Side-chain swaps in a minibinder for D-alanyl carrier protein

The target is the D-alanyl carrier protein of Lactobacillales.

Target sequence: MDDIKNKVIEVLADVTSTDEETVKGWDGQDLFGNGFLDSMGTVELLVQLQDELDIEVPVSEFDRSQWDTLDKICDQIRKLQK

Starting binder sequence: SYYTAEEIREELSDLIDRVAEIPEEALSPRSARLKRAYMLYIEEDVLPQPYYREDAFNIAKSALEDLLRFLRAEVQ

Computed backbone of the complex, before any changes:
């Protein structure tokens, strides 16, 4: 079971005020292109992920195209935890 | 291309002031916490950077603009 993906879904649900089942349905979809996440939501997501997972996102080099799907977000977290 | 620390401060100073002017007592408890979290993020993570990729900075600036718009709508 992928604990990172479960945490990302949980945080996204909180940030977007959306239930987790709906957020699971966003799997494979472009979170920005579909309007699920905007700039304000992106900052909230990053702040919460850094706190929840004890990681530091290099915000000055942030590349939204590497964070635009659930799986990409998980990949970025895995890189930062190494 | 990259923004320097001086350019970052210049671009954000008016927005920071506008957000700070919104009194927390005019906001719901949730919105007051959001304002504080964003201002802390700006102060601790954004402003200390010596440089910023242009598109990374544009996201941070756009988020602050959206926050201001959101908070203003709540107090109107």
């Amino acid at each position: 079971m992928d604990d990172i993906k479960n945490k990302v879904i949980e945080v996204l649900a909180d940030v977007t005020s959306t239930d987790e089942e709906t957020v699971k349905g966003w799997d494979g979809q472009d979170l920005f292109g579909n309007g699920f996440l905007d700039s304000m939501g992106t900052v909230e997501l990053l702040v919460q992920l850094q706190d929840e997972l004890d990681i530091e996102v290099p915000v000055s080099e942030f590349d939204r195209s590497q964070w635009d799907t659930l799986d990409k977000i998980c990949d970025q977290i895995r890189k930062l935890q190494k | 291309s990259y923004y320097t620390a001086e350019e970052i401060r210049e671009e954000l100073s008016d927005l920071i002031d506008r957000v700070a002017e919104i009194p927390e007592e005019a906001l719901s408890p949730r919105s007051a916490r959001l304002k504080r979290a964003y201002m802390l993020y700006i102060e601790e993570d954004v402003l200390p950077q010596p440089y910023y990729r242009e598109d990374a900075f544009n996201i941070a600036k756009s988020a602050l603009e959206d926050l201001l718009r959101f908070l203003r709508a709540e107090v109107q």

Every structure and every effect on binding described here is computed rather than measured.

The starting binder is our first parent sequence, the design each trial is compared with until another outranks it. Its A63, on helix 3, rests against target S39 and V43. What does the swap A63T do? By the model, binding becomes less likely, so alanine stays. The variant has no dependable bound structure, but threonine's branched side chain may crowd a close fit.

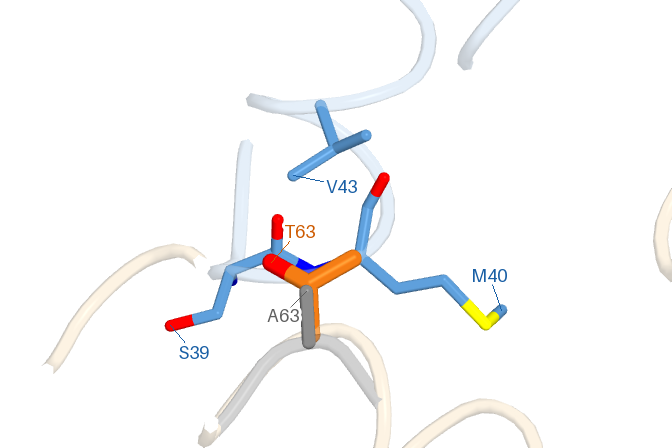
A63T is overlaid on the parent's pose, with the old side chain gray, the new one orange, and target S39, M40 and V43 blue. In every panel, a dashed line is a polar contact in that particular model; the discussion ignores those that don't recur across predictions.

On binder helix 2, Y41 lies against target V43, V47 and V59. What happens when Y41F removes its hydroxyl? The model finds this variant more likely to bind, and it becomes the parent sequence. Phenylalanine meets the same valines, which probably suit a plain hydrophobic ring better because their side chains offer a hydroxyl no partner.

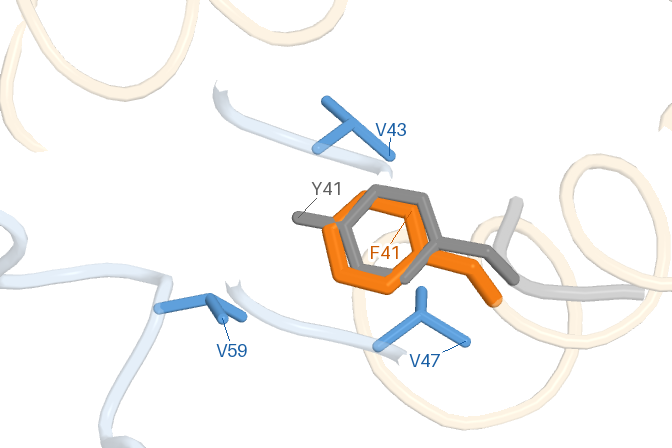
Y41F is shown with target V43, V47 and V59.

The binder's loop residue Q49 hydrogen-bonds to target S60. Its strand residue R53 pairs backbone to backbone with that serine, touches target E61 and D63, and hydrogen-bonds to the backbone of target F62. How do Q49S and R53N fare together? Predicted binding is far less likely, and neither is kept. No reliable pose emerges, though the shorter side chains may fall short of the target's loop.

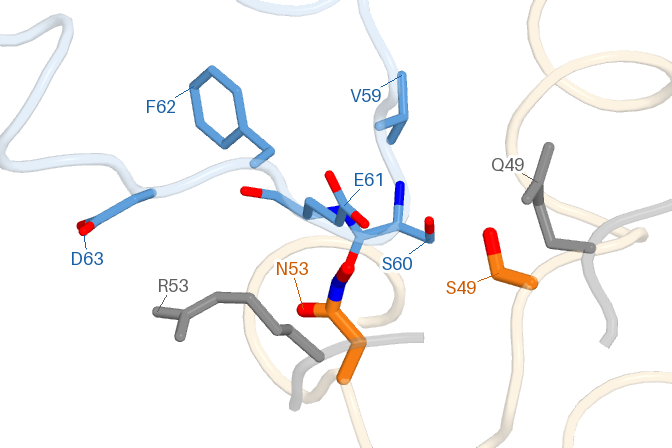
Q49S and R53N appear beside the target stretch from V59 to D63.

Could a ring take arginine's place along target S60 to D63, as in R53Y? The model rates this design far less likely to bind, so the parent sequence stands. The new contacts are uncertain. Tyrosine can make backbone hydrogen bonds too, which suggests that arginine's charge or flexible reach matters beside this acidic loop.

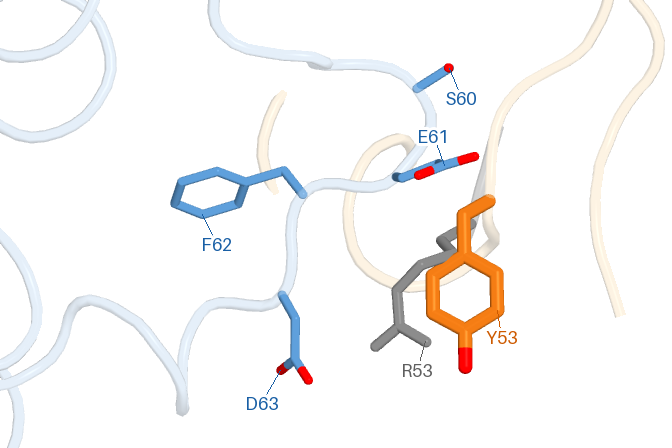
R53Y is shown with target S60, E61, F62 and D63.

Binder L34 touches target E44, while binder D45 sits near the like charge of target E56. What follows from L34Y with D45L? The pair is less likely to bind, by the model, and is dropped. Without a trustworthy pose, contacts cannot explain the loss or assign it to either swap.

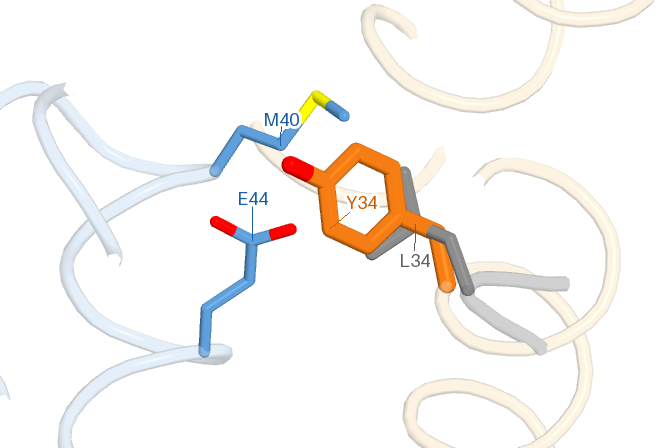
L34Y is shown near target M40 and E44.

Suppose Q49R and R53L move the arginine, replacing both the glutamine at target S60 and the residue lying along target S60 to D63. Does its location matter? Binding becomes far less likely in the model, and the parent sequence is retained. The variant cannot be placed with confidence, but a positive charge at 49 apparently does not make up for leucine at 53.

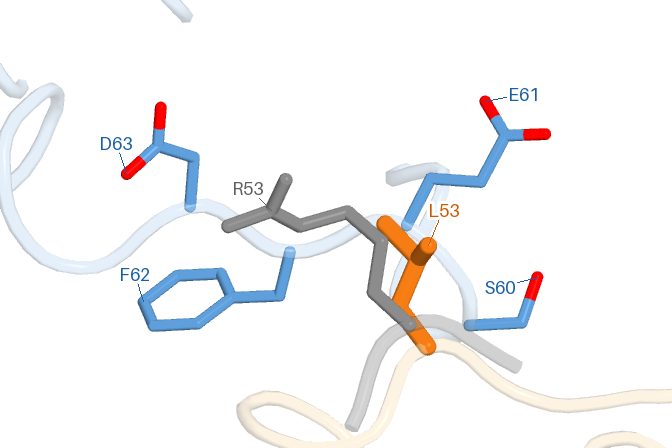
R53L appears with target S60, E61, F62 and D63.

What if R53D reverses the charge of the residue touching target E61 and D63? This design is predicted to be far less likely to bind and is set aside. Its pose is unresolved, although repulsion between aspartate and those acidic residues is a plausible cause.

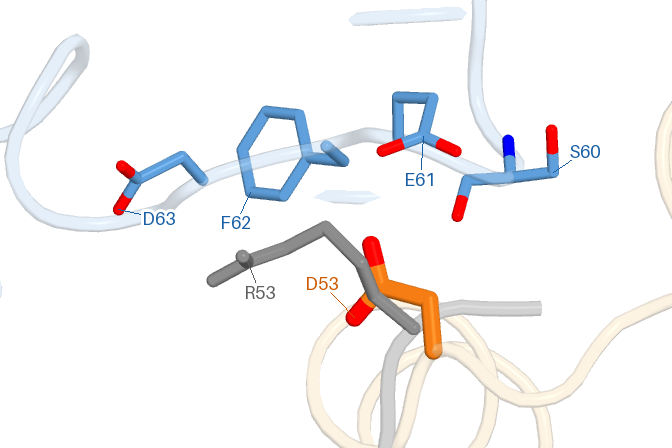
R53D is laid onto the parent's pose beside target S60 to D63.

On binder helix 3, A56 touches target F62, and I59 meets target S39, T42, F62 and R64. Can bulk be shifted between them with A56V and I59A? By the model, the result is far less likely to bind, so both are discarded. There is no firm structure to inspect. Valine might crowd its neighbours, alanine might leave a gap, or both.

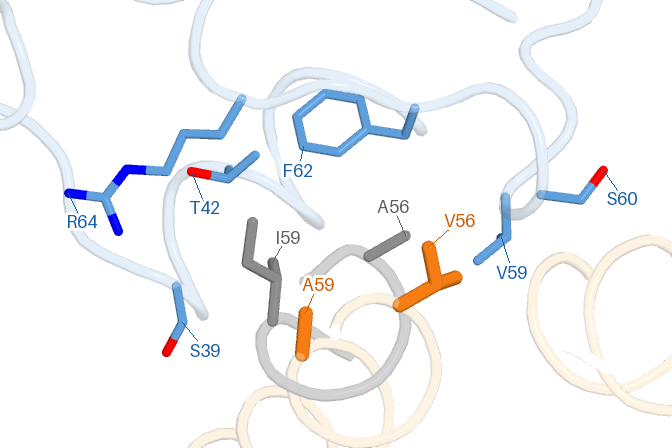
A56V and I59A are shown with target S39, T42, V59, S60, F62 and R64.

Binder F41 covers target V43, V47 and V59, and binder D45 lies near target E56. How would isoleucine serve at both, in F41I and D45I? The computed likelihood of binding falls, and the parent sequence holds. No pose is convincing, but isoleucine may cover the valines less well than a ring. Losing D45 could also matter, since both trials that replace it rank lower.

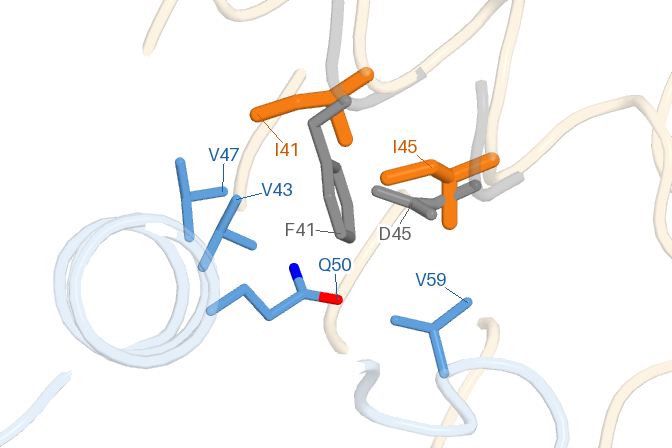
F41I and D45I appear with target V43, V47, Q50 and V59.

What does R53N do alone, replacing the arginine along target S60 to D63 while binder Q49 stays? The model judges it less likely to bind, and it is not kept. Its contacts are uncertain, but asparagine's lack of charge and length may explain the drop. The loss is larger when Q49S accompanies it, suggesting that glutamine contributes too, at least once the arginine is gone.

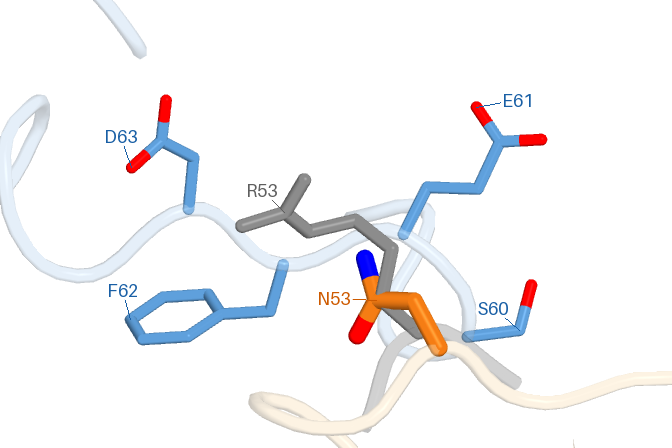
R53N is shown with target S60, E61, F62 and D63.

Binder D66 touches target M40 and lies near the like charge of target D38. What if D66E joins R53Y, which again replaces the arginine beside target E61 and D63? Binding is far less likely by the model, and the parent sequence is unchanged. No settled pose results. Since R53Y alone already causes a large loss, we learn little about D66E.

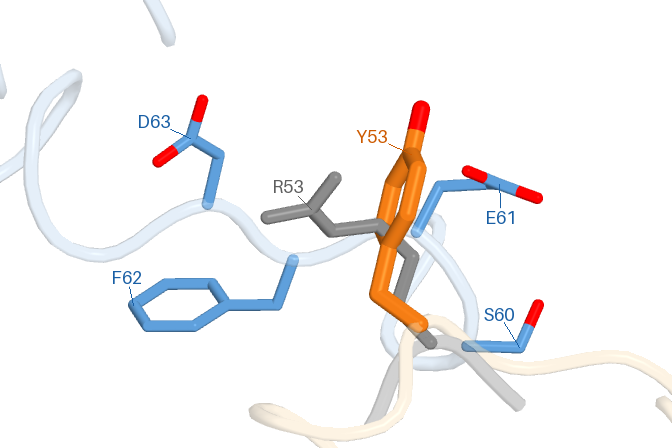
R53Y is overlaid on the parent's pose near target S60 to D63.

Now take binder A63, against target S39 and V43, together with binder D66, against target M40. What comes of the larger, more hydrophobic A63I and D66W? The prediction is a design far less likely to bind, and it goes no further. Its placement is doubtful. Crowding at 63 would fit the threonine result, although tryptophan may have its own cost.

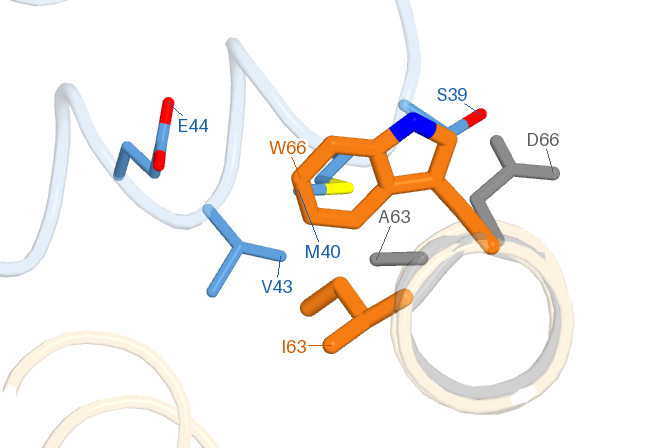
A63I and D66W are laid onto the parent's pose with target S39, M40, V43 and E44.

Binder S62 hydrogen-bonds to target S39, which binder A63 also touches. How does the model respond to S62N with A63Y? It finds binding far less likely, so neither swap is adopted. The contacts cannot be read reliably. Every variant that enlarges 63 ranks lower, consistent with tight space, though only A63T tests that position alone.

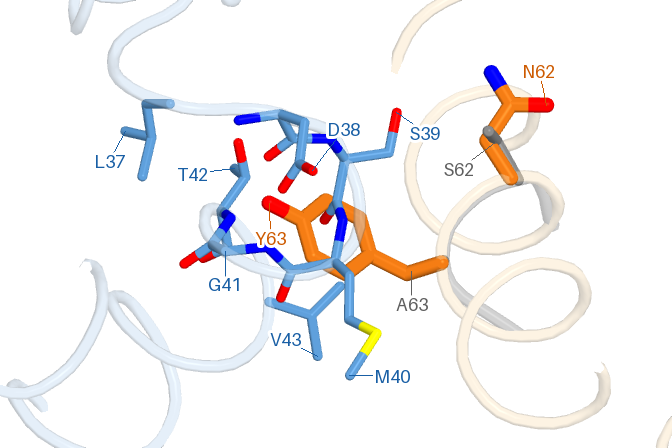
S62N and A63Y are overlaid on the parent's pose beside target L37 to V43.

On binder helix 2, Y38 hydrogen-bonds to the backbone of target M40 and lies against target M40, V43 and E44, whereas binder L40 has no consistent partner on the target. What do Y38V and L40R bring? Together they make the design far more likely to bind, by the model, and it becomes the parent sequence.

Binder V38 only grazes target V43, while binder R40 forms a salt bridge with target D51. Elsewhere, binder R33 gains salt bridges to target D14 and E44, and binder F41 reaches target L46. Binder L34 leaves target E44, and binder Q49 loses its hydrogen bond to target S60. The smaller valine may let the helix settle where its arginines meet acidic partners, but neither swap can be credited alone.

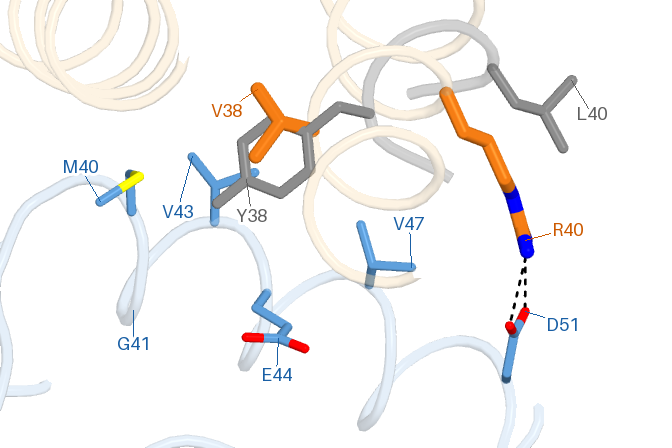
Y38V and L40R are shown with target M40, V43, E44, V47 and D51.

The binder's strand residue Y52 touches target V59 and S60 and hydrogen-bonds to that valine's backbone. Binder I59 meets target S39, T42, F62 and R64. What happens with Y52L and I59L? Modelled binding becomes more likely, and both enter the parent sequence.

Binder L52 retains contact with target S60, and binder L59 exchanges target R64 for V43. Binder A37, V38 and R40 now nestle against target E44, V43 and V47, respectively, while some contacts with target L46 and F62 disappear. Closer seating of helix 2 may outweigh those losses, though each swap's share is unknown.

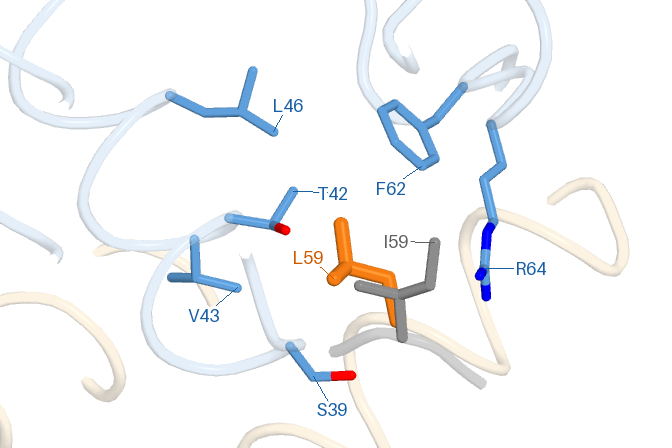
I59L appears with target S39, T42, V43, L46, F62 and R64.

Binder D55 touches target F62 and the like-charged D63, and hydrogen-bonds to the backbone of target R64. Binder F70 only brushes target M40. Where do D55P and F70Y leave us? The design is about as likely to bind as before, by the model, so the parent sequence stays.

Proline keeps contact only with target D63, and tyrosine rests on target M40. Binder R53 gains a salt bridge to target E61, and binder Y51 and L52 add packing against the target's loop. These gains and the relief of repulsion may simply offset the aspartate's lost contacts.

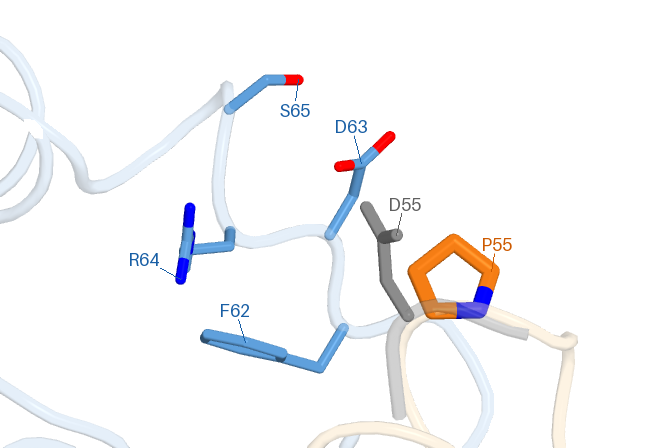
D55P is shown with target F62, D63, R64 and S65.

The best design overall carries Y38V, L40R, Y41F, Y52L and I59L. The model is confident of its interface and rates it far more likely to bind than the start.

Final sequence: SYYTAEEIREELSDLIDRVAEIPEEALSPRSARLKRAVMRFIEEDVLPQPYLREDAFNLAKSALEDLLRFLRAEVQ

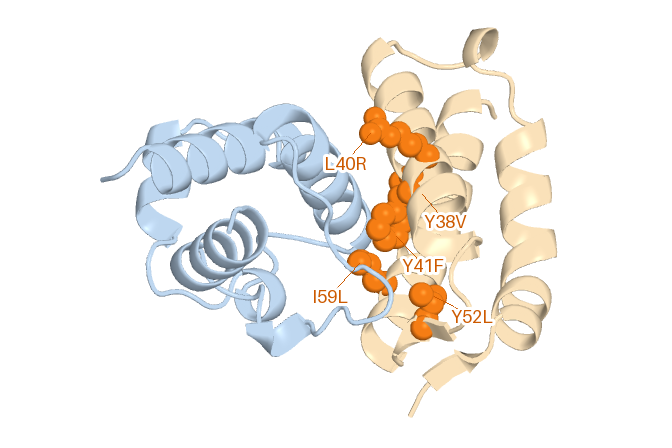
The final complex shows the target in pale blue and the binder in pale orange, with side chains that differ from the start as orange spheres.

What, then, does this target want from a binder? The predictions favor a hydrophobic centre, with phenylalanine at binder position 41 over target V43, V47 and V59, a small alanine at 63 against target S39, and binder L34 and L67 beside target M40. They favor valine at 38 together with arginine at 40, and leucines at 52 and 59 as a pair. Around that centre, long positive side chains meet the target's acids: binder R30 pairs with target E44, binder R33 with target D14 and E44, and binder R40 with target D51. Binder R53 bridges to target D63 while its backbone pairs with target S60.

The predictions argue against replacing arginine at 53, enlarging alanine at 63, or putting a hydroxyl on the ring at 41. Replacing binder D45, shortening Q49 or shrinking position 59 also looks unfavorable, though that evidence comes only from combined swaps.